Researcher: Which surface does the binder cover? The target is a helix-turn-helix transcriptional regulator, and the binder is a nanobody.

Target sequence: MIAVNKLKGKIAEQGMNMTTFAKSIDLDYSSLYRRLEGQVSFTVSDVKKITKVLHLENEDIVNIFFAKEIA

Starting nanobody: QVQLQESGGGLVQAGGSLRLSCVASGRTVSDLIMVWFRQAPGKERKFVAAIALTVTHYAESVKGRFTISRDNAKNTVHLQMNSLKPEDTAVYYCHSSEFGFRGEYWGKGTQVTVSS

Co-folded model of the target and the binder:
């Protein structure tokens, strides 16, 4: 499970809603939703696109995508 | 399914170095979050170092002494351990997971013993 609220905060900072964000990373809304709910894992490609679109720093990537592993 | 096999543990004097390896099969290490944990006798398992994408992250107690790296050609992750201390004595475990905390796998561990 990722830090969904932290990811949503970054999306809002870029002025996007979830539908626009999903399109920006080449997903439809339902595909994004399944990943947010933990039904499907984000791929490396997904995370790279998210990083580019949201301008994430390394700290952001850690805190959103693998904070549990390092806790 | 991911299978992980650690190697490179052993006995070393304080100040010495060891290089641990974790060979993965079933998945490509560049697609995963790869982590080293360690567990000292009677203690909880603790995070040591992680590598995912181009990001590395270290426990404060090992920063500057340990380096995690990936050899994609051999599907292997390494932990270079320098300036070893007796408190580094533990079983070191290789761990893998996917982005979103799904599909975690553990190796059997390799013993590292640092004598004073």
């Amino acid at each position: 499970m990722i830090a969904v609220n932290k990811l949503k905060g970054k999306i809002a900072e870029q002025g996007m809603n979830m539908t626009t964000f999903a399109k920006s990373i080449d997903l439809d809304y339902s595909s994004l939703y399944r990943r947010l709910e933990g039904q499907v894992s984000f791929t490396v490609s997904d995370v790279k696109k998210i990083t580019k679109v949201l301008h994430l720093e390394n700290e952001d990537i850690v805190n959103i995508f693998f904070a549990k592993e390092i806790a | 399914q991911v299978q992980l096999q650690e190697s490179g543990g052993g006995l070393v004097q304080a100040g010495g170095s060891l290089r641990l390896s974790c060979v993965a099969s079933g998945r490509t290490v560049s697609d995963l979050i790869m982590v080293w944990f360690r567990q000292a006798p009677g203690k909880e398992r603790k995070f040591v170092a992680a590598i995912a994408l181009t990001v590395t992250h270290y426990a404060e107690s090992v920063k500057g002494r340990f380096t995690i790296s990936r050899d994609n050609a051999k599907n292997t992750v390494h932990l270079q351990m320098n300036s070893l201390k007796p408190e580094d004595t533990a079983v070191y475990y290789c761990h893998s997971s996917e982005f979103g905390f799904r599909g975690e796998y553990w190796g059997k561990g390799t013993q590292v013993t640092v004598s004073s």

Modeller: It covers a hydrophobic patch built from the target's helical residues V44, V47, F65, F66 and I70, bordered by charged K68 and E69 and a loop from G38 to T43. The binder's CDR1 and CDR2 loops meet the helices, while CDR3 also follows the target loop. Numbering is sequential along each chain, with no antibody scheme. All structures and effects on binding here are computed from a model's assessment of the interface, not measured.

Researcher: What does L53M+F99L+G100V do?

Modeller: It is predicted to be very harmful. In the starting binder, L53 in CDR2 rests against target V44, V47 and K48. In CDR3, F99 nestles among target F42, V47 and F65, and G100 makes a backbone hydrogen bond with target M1. The mutant cannot be placed reliably. Losing the aromatic ring or glycine's flexibility could matter, but no mutation is isolated.

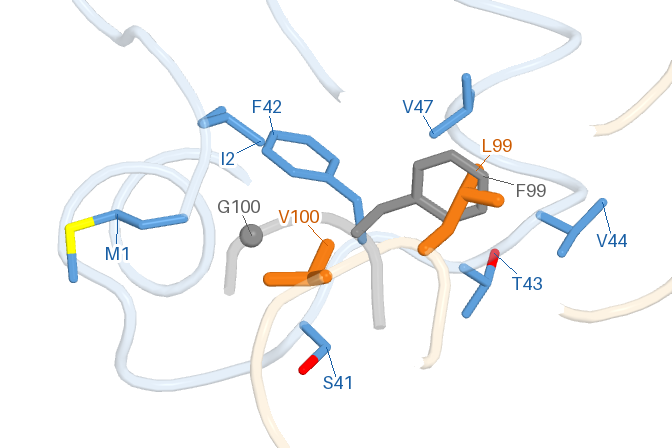
F99L and G100V near target M1, F42 and V47, with old side chains gray, new ones orange and target residues blue. Dashes in these pictures mark polar contacts in a single prediction; the text goes by what most predictions agree on, which may be fewer bonds.

Researcher: And T28A+I33L+G103E?

Modeller: This is predicted to be helpful, and all three carry forward in the best design so far. Binder positions 28 and 103 have no stable contact before or after. L33 in CDR1 meets target F66 and E69, as isoleucine did. Elsewhere, binder F37 gains target E69 and binder H57 and F99 gain target F66, while hydrogen bonds to target S41 and M1 disappear. Leucine's shape may let its neighbours settle, though the credit belongs to the set.

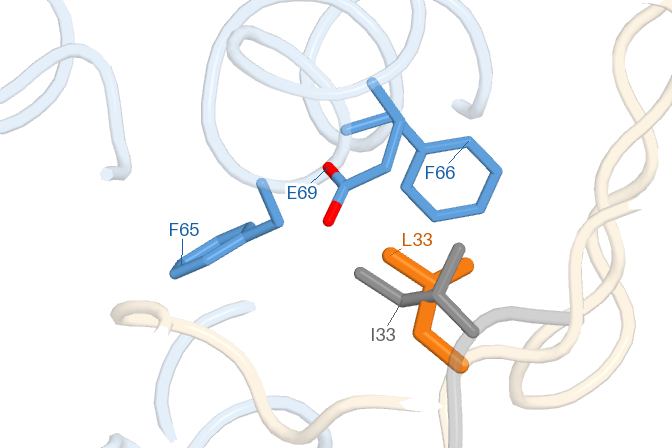
I33L beside target F65, F66 and E69.

Researcher: What about L33I+E98G?

Modeller: The pair is predicted to be harmful and is dropped. Binder I33 keeps target F66 but loses E69, and G98 in CDR3 only grazes target S41, where glutamate sat snugly. Contacts with target V44, K48 and F66 also fall away elsewhere. Either mutation could be loosening the fit.

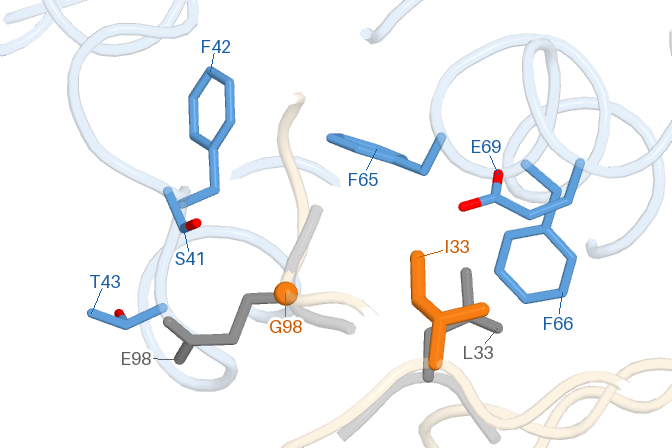
L33I and E98G with target S41, F66 and E69.

Researcher: How does L33V fare alone?

Modeller: Valine is predicted to be strongly harmful. It still reaches target F66 but not E69. Binder V35 and F37 also lose target E69, and binder F47 shifts from target I70 to E69. Leucine's extra length probably lets it span both target residues and seat the surrounding surface.

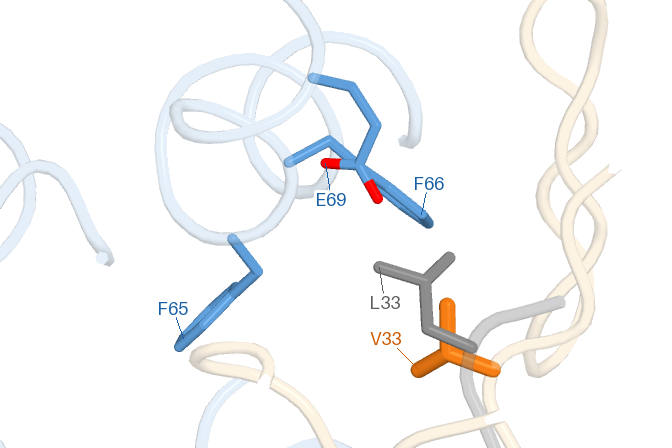
L33V beside target F65, F66 and E69.

Researcher: What happens with D31N+G100S?

Modeller: That mutant is predicted to be very harmful. Binder D31 in CDR1 only brushes target V44, and binder G100 lies lightly against target M1, I2, G38 and S41. Afterwards there is no dependable pose. CDR3 may need glycine's backbone freedom here, although this pair cannot establish that.

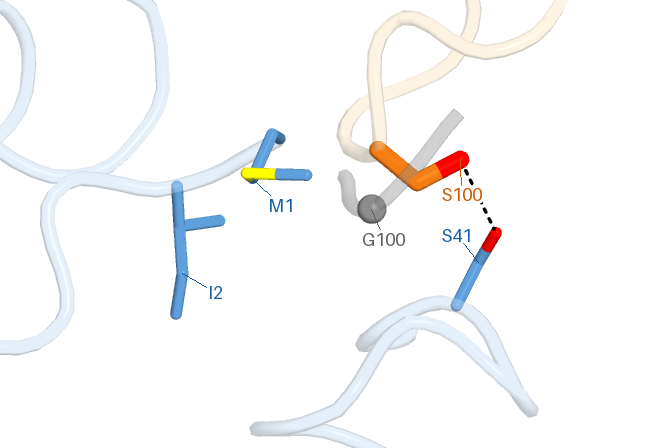
G100S near target M1, I2 and S41.

Researcher: And V35S+F99I+E104D?

Modeller: These too are predicted to be severely harmful, leaving the binder's placement uncertain. In the best design so far, V35 leans on target E69, F99 fills the hydrophobic patch, and E104 in CDR3 forms a salt bridge with target K68. Each replacement is smaller, so lost packing and a shortened reach to the lysine are both plausible causes.

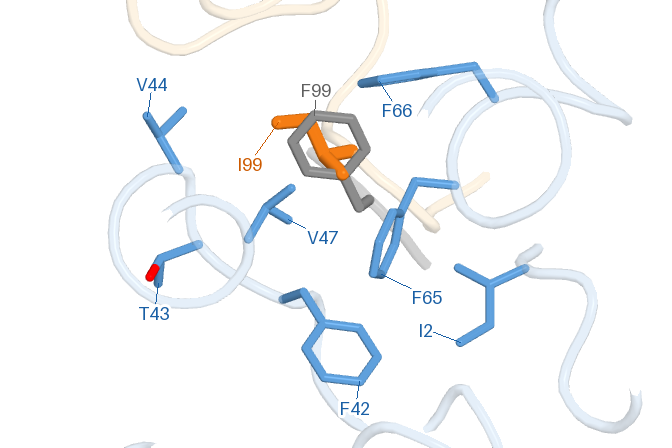
F99I among target F42, V44, V47, F65 and F66.

Researcher: What does S30K do in CDR1?

Modeller: It is predicted to be very harmful. Serine skims target V44, whereas lysine finds no lasting partner. So small a change in contacts does not explain the result.

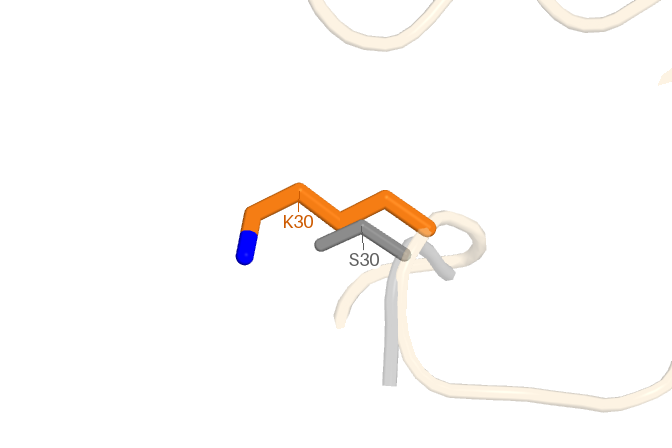
S30K, with no target residue near enough to draw.

Researcher: How about H95D+S97R in CDR3?

Modeller: Together they are predicted to be strongly harmful. Binder S97 donates a hydrogen bond to target E69, and arginine replaces it with a salt bridge. However, binder V35 and F37 lose that glutamate, and D95 loses histidine's faint contact with it. Arginine may crowd the site, or aspartate may repel the glutamate. A new salt bridge need not improve an interface.

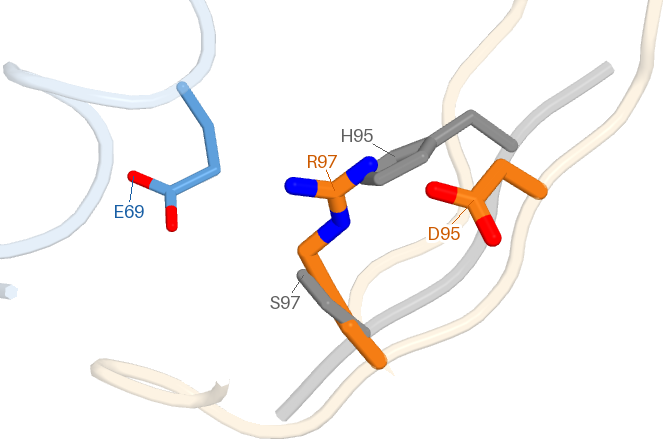
S97R and H95D around target E69.

Researcher: What about L32E?

Modeller: The change is predicted to be very harmful. Binder L32 in CDR1 hardly reaches target V44, yet the mutant has no trustworthy pose. Perhaps leucine supports the loop's shape in a way a charged side chain cannot.

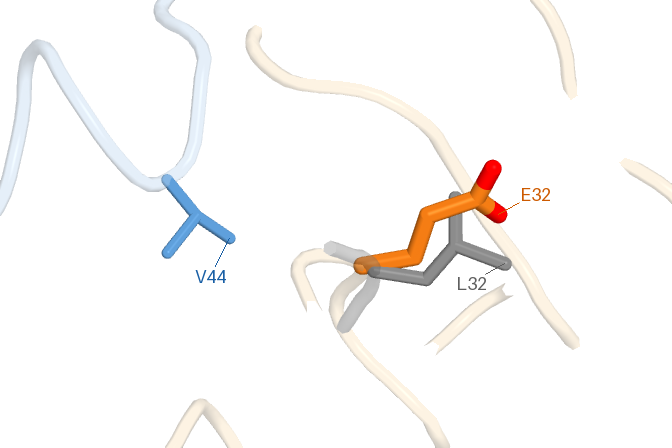
L32E laid onto the earlier design's pose, near target V44.

Researcher: And A52L+R102L?

Modeller: This pair is predicted to be harmful. L52 in CDR2 keeps alanine's contact with target F66, but binder L53, V55 and H57 lose target V47, F66 and I70 respectively, suggesting that the added bulk displaces them. In CDR3, L102 merely brushes target G38 and Q39, without arginine's backbone hydrogen bond to target S41. Either loss could contribute.

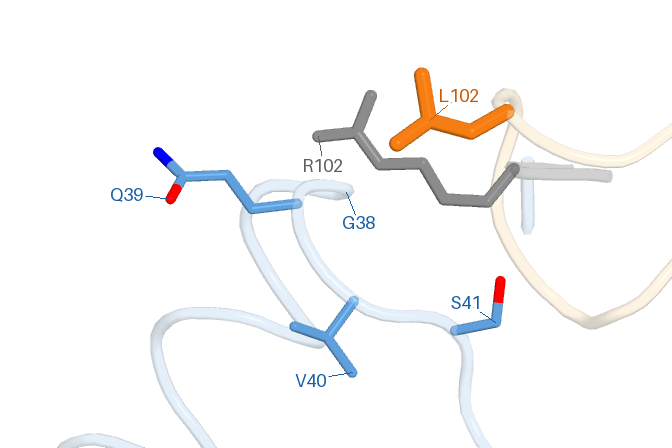
R102L beside target G38, Q39, V40 and S41.

Researcher: What comes of T54D?

Modeller: It is predicted to be helpful and joins the best design so far. Neither threonine nor aspartate at this CDR2 position touches the target steadily, so contacts do not explain the gain. An effect on loop shape or overall charge is possible.

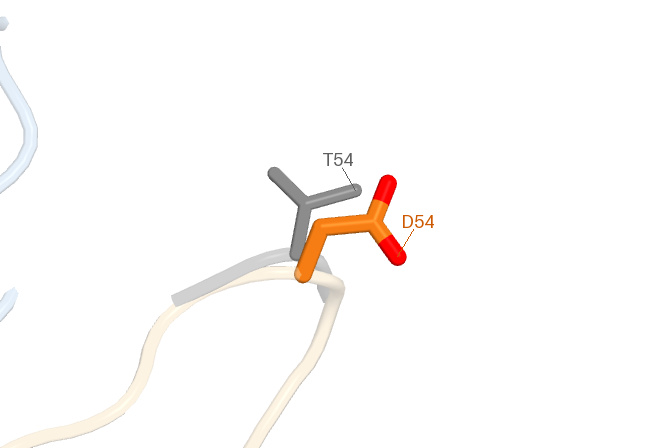
T54D, with no target residue close enough to show.

Researcher: How does V55N+H57L fare?

Modeller: It is predicted to be severely harmful. In CDR2, V55 lies against target N58, I61 and F66, while H57 covers target V62, F66 and I70. The mutant has no reliable placement. Polar asparagine may suit this greasy surface poorly, and leucine may not replace histidine's flat ring.

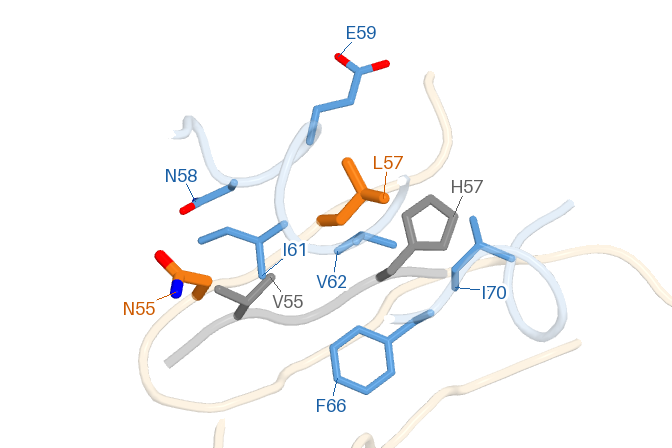
V55N and H57L facing target N58, I61, V62, F66 and I70.

Researcher: What about F101Y+R102Y?

Modeller: This is predicted to be harmless, with no real gain, so it is not kept. Binder F101 rests on target M1 at this stage, whereas Y101 only skims it and the target loop. Binder Y102 settles against target V40, replacing arginine's light contacts with target Q39 and S41. This stretch of CDR3 seems tolerant, or the changes offset each other.

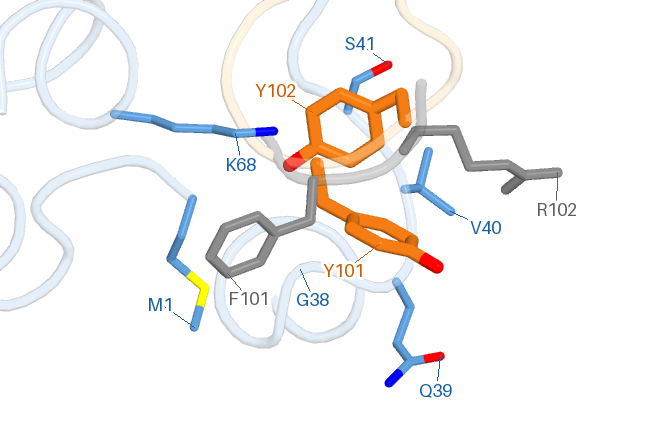
F101Y and R102Y near target M1, Q39, V40 and S41.

Researcher: And L33V+F99Y+E104D?

Modeller: The combination is predicted to be very harmful. Binder V33 keeps target E69 but loses F66. Binder Y99 retains the backbone hydrogen bond with target F42 but gives up target V44 and F66, and the shorter D104 loses the salt bridge to target K68. New contacts between binder R102 and target G38 apparently do not compensate.

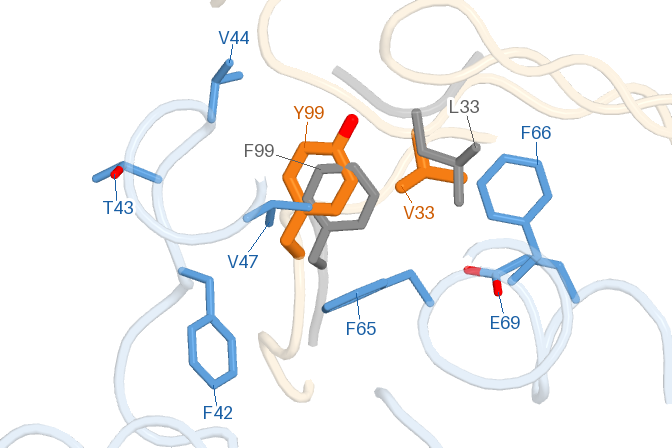
F99Y and L33V with target F42, V44, F66 and E69.

Researcher: What if it is just L33V+F99Y?

Modeller: That is still predicted to be very harmful, so the damage does not require E104D. Binder V33 holds only target F66, and binder Y99 loses target V44, F65 and F66. The salt bridge to target K68 disappears even with glutamate present. Tyrosine's hydroxyl may fit the hydrophobic patch badly, but L33V alone was already damaging, so tyrosine's share is unknown.

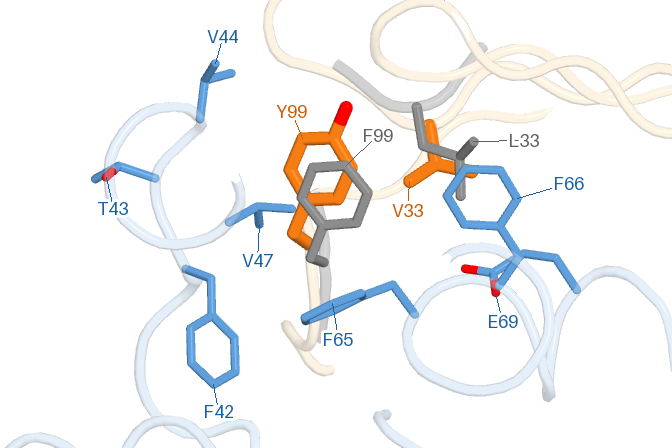
F99Y and L33V with target F42, V47, F65 and F66.

Researcher: What does D31N+R102G do?

Modeller: It is predicted to be harmless, leaving the best design so far unchanged. Binder N31 brushes target V44 as aspartate did, G102 stays lightly against target S41, and binder F101 gains a backbone hydrogen bond to that serine. The arginine seems dispensable. Tolerance of D31N here also points towards G100S as the earlier problem.

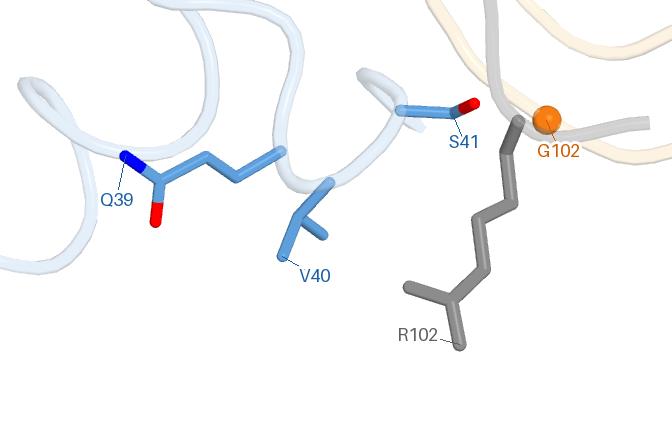
R102G beside target Q39, V40 and S41.

Researcher: How about I51D+E98H?

Modeller: This mutant is predicted to be harmful. Binder H98 stays against target S41 but lacks the hydrogen bond that E98 makes in the best design so far. Position 51 in CDR2 hardly touches target F66 either way, yet nearby binder L53 loses target K48. A charge at 51 may unsettle the loop, though the two effects cannot be separated.

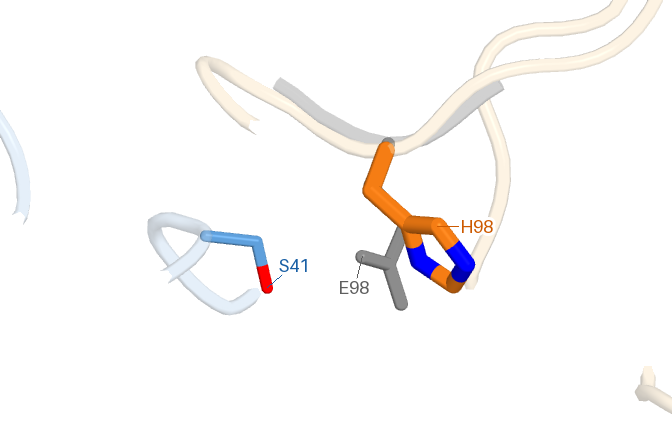
E98H next to target S41.

Researcher: And I51V?

Modeller: Valine is predicted to be harmless, without an advantage, and is not carried forward. Both side chains only graze target F66, so a smaller hydrophobic residue appears sufficient.

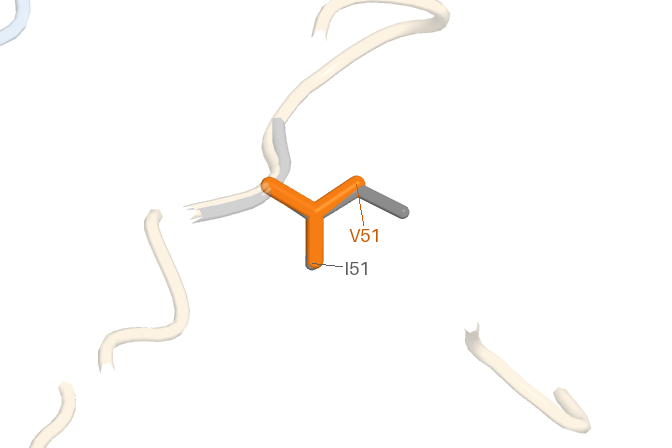
I51V, with no target residue within drawing range.

Researcher: What happens with E98Q+F101G?

Modeller: The pair is predicted to be helpful, and both are kept. Binder Q98 gives up glutamate's hydrogen bond to target S41 and only skims target S41, F42 and T43. Binder G101 loses the ring that lay on target M1 but makes a backbone hydrogen bond to target S41. Glycine may let CDR3 follow the target loop more closely, although neither mutation is tested alone.

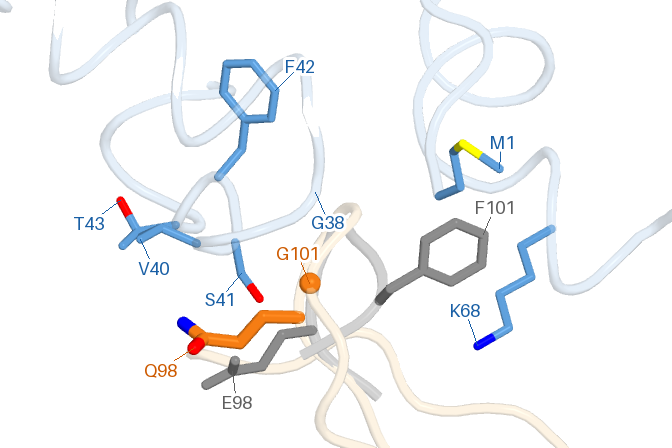
F101G and E98Q near target M1, S41, F42 and T43.

Researcher: Which design is best overall?

Modeller: The one carrying T28A+I33L+T54D+E98Q+F101G+G103E. It is predicted to be far better than the start, with a confidently modelled interface.

Its sequence: QVQLQESGGGLVQAGGSLRLSCVASGRAVSDLLMVWFRQAPGKERKFVAAIALDVTHYAESVKGRFTISRDNAKNTVHLQMNSLKPEDTAVYYCHSSQFGGREEYWGKGTQVTVSS

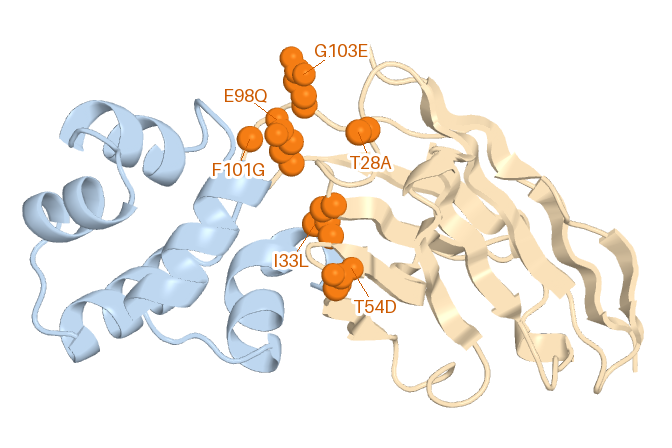
The whole final complex, with the target pale blue, the binder pale orange and side chains that differ from the start as orange spheres.

Researcher: So what does this target want from a binder?

Modeller: The predictions favor closely fitted hydrophobic cover around target F66. Binder F99 supplies an aromatic ring and a backbone hydrogen bond to target F42, while binder L33 spans target F66 and E69. In CDR2, small A52, hydrophobic L53 and V55, and the ring of H57 cover the helices, with framework F47 on target I70.

At the rim, they favor small, polar binder S97 for target E69, flanked by binder V35 and F37, and the long acidic binder E104 for target K68. Glycines at binder positions 100 and 101 appear to suit the target loop. Aspartate is favored at binder position 54 without a steady contact, and positions 31 and 102 seem more forgiving.

They disfavor valine at binder position 33, lysine at 30 and glutamate at 32. With less certainty, because those mutations came in groups, they also argue against replacing binder F99 or G100, adding bulk at 52 or 97, and making 35, 51 or 55 polar.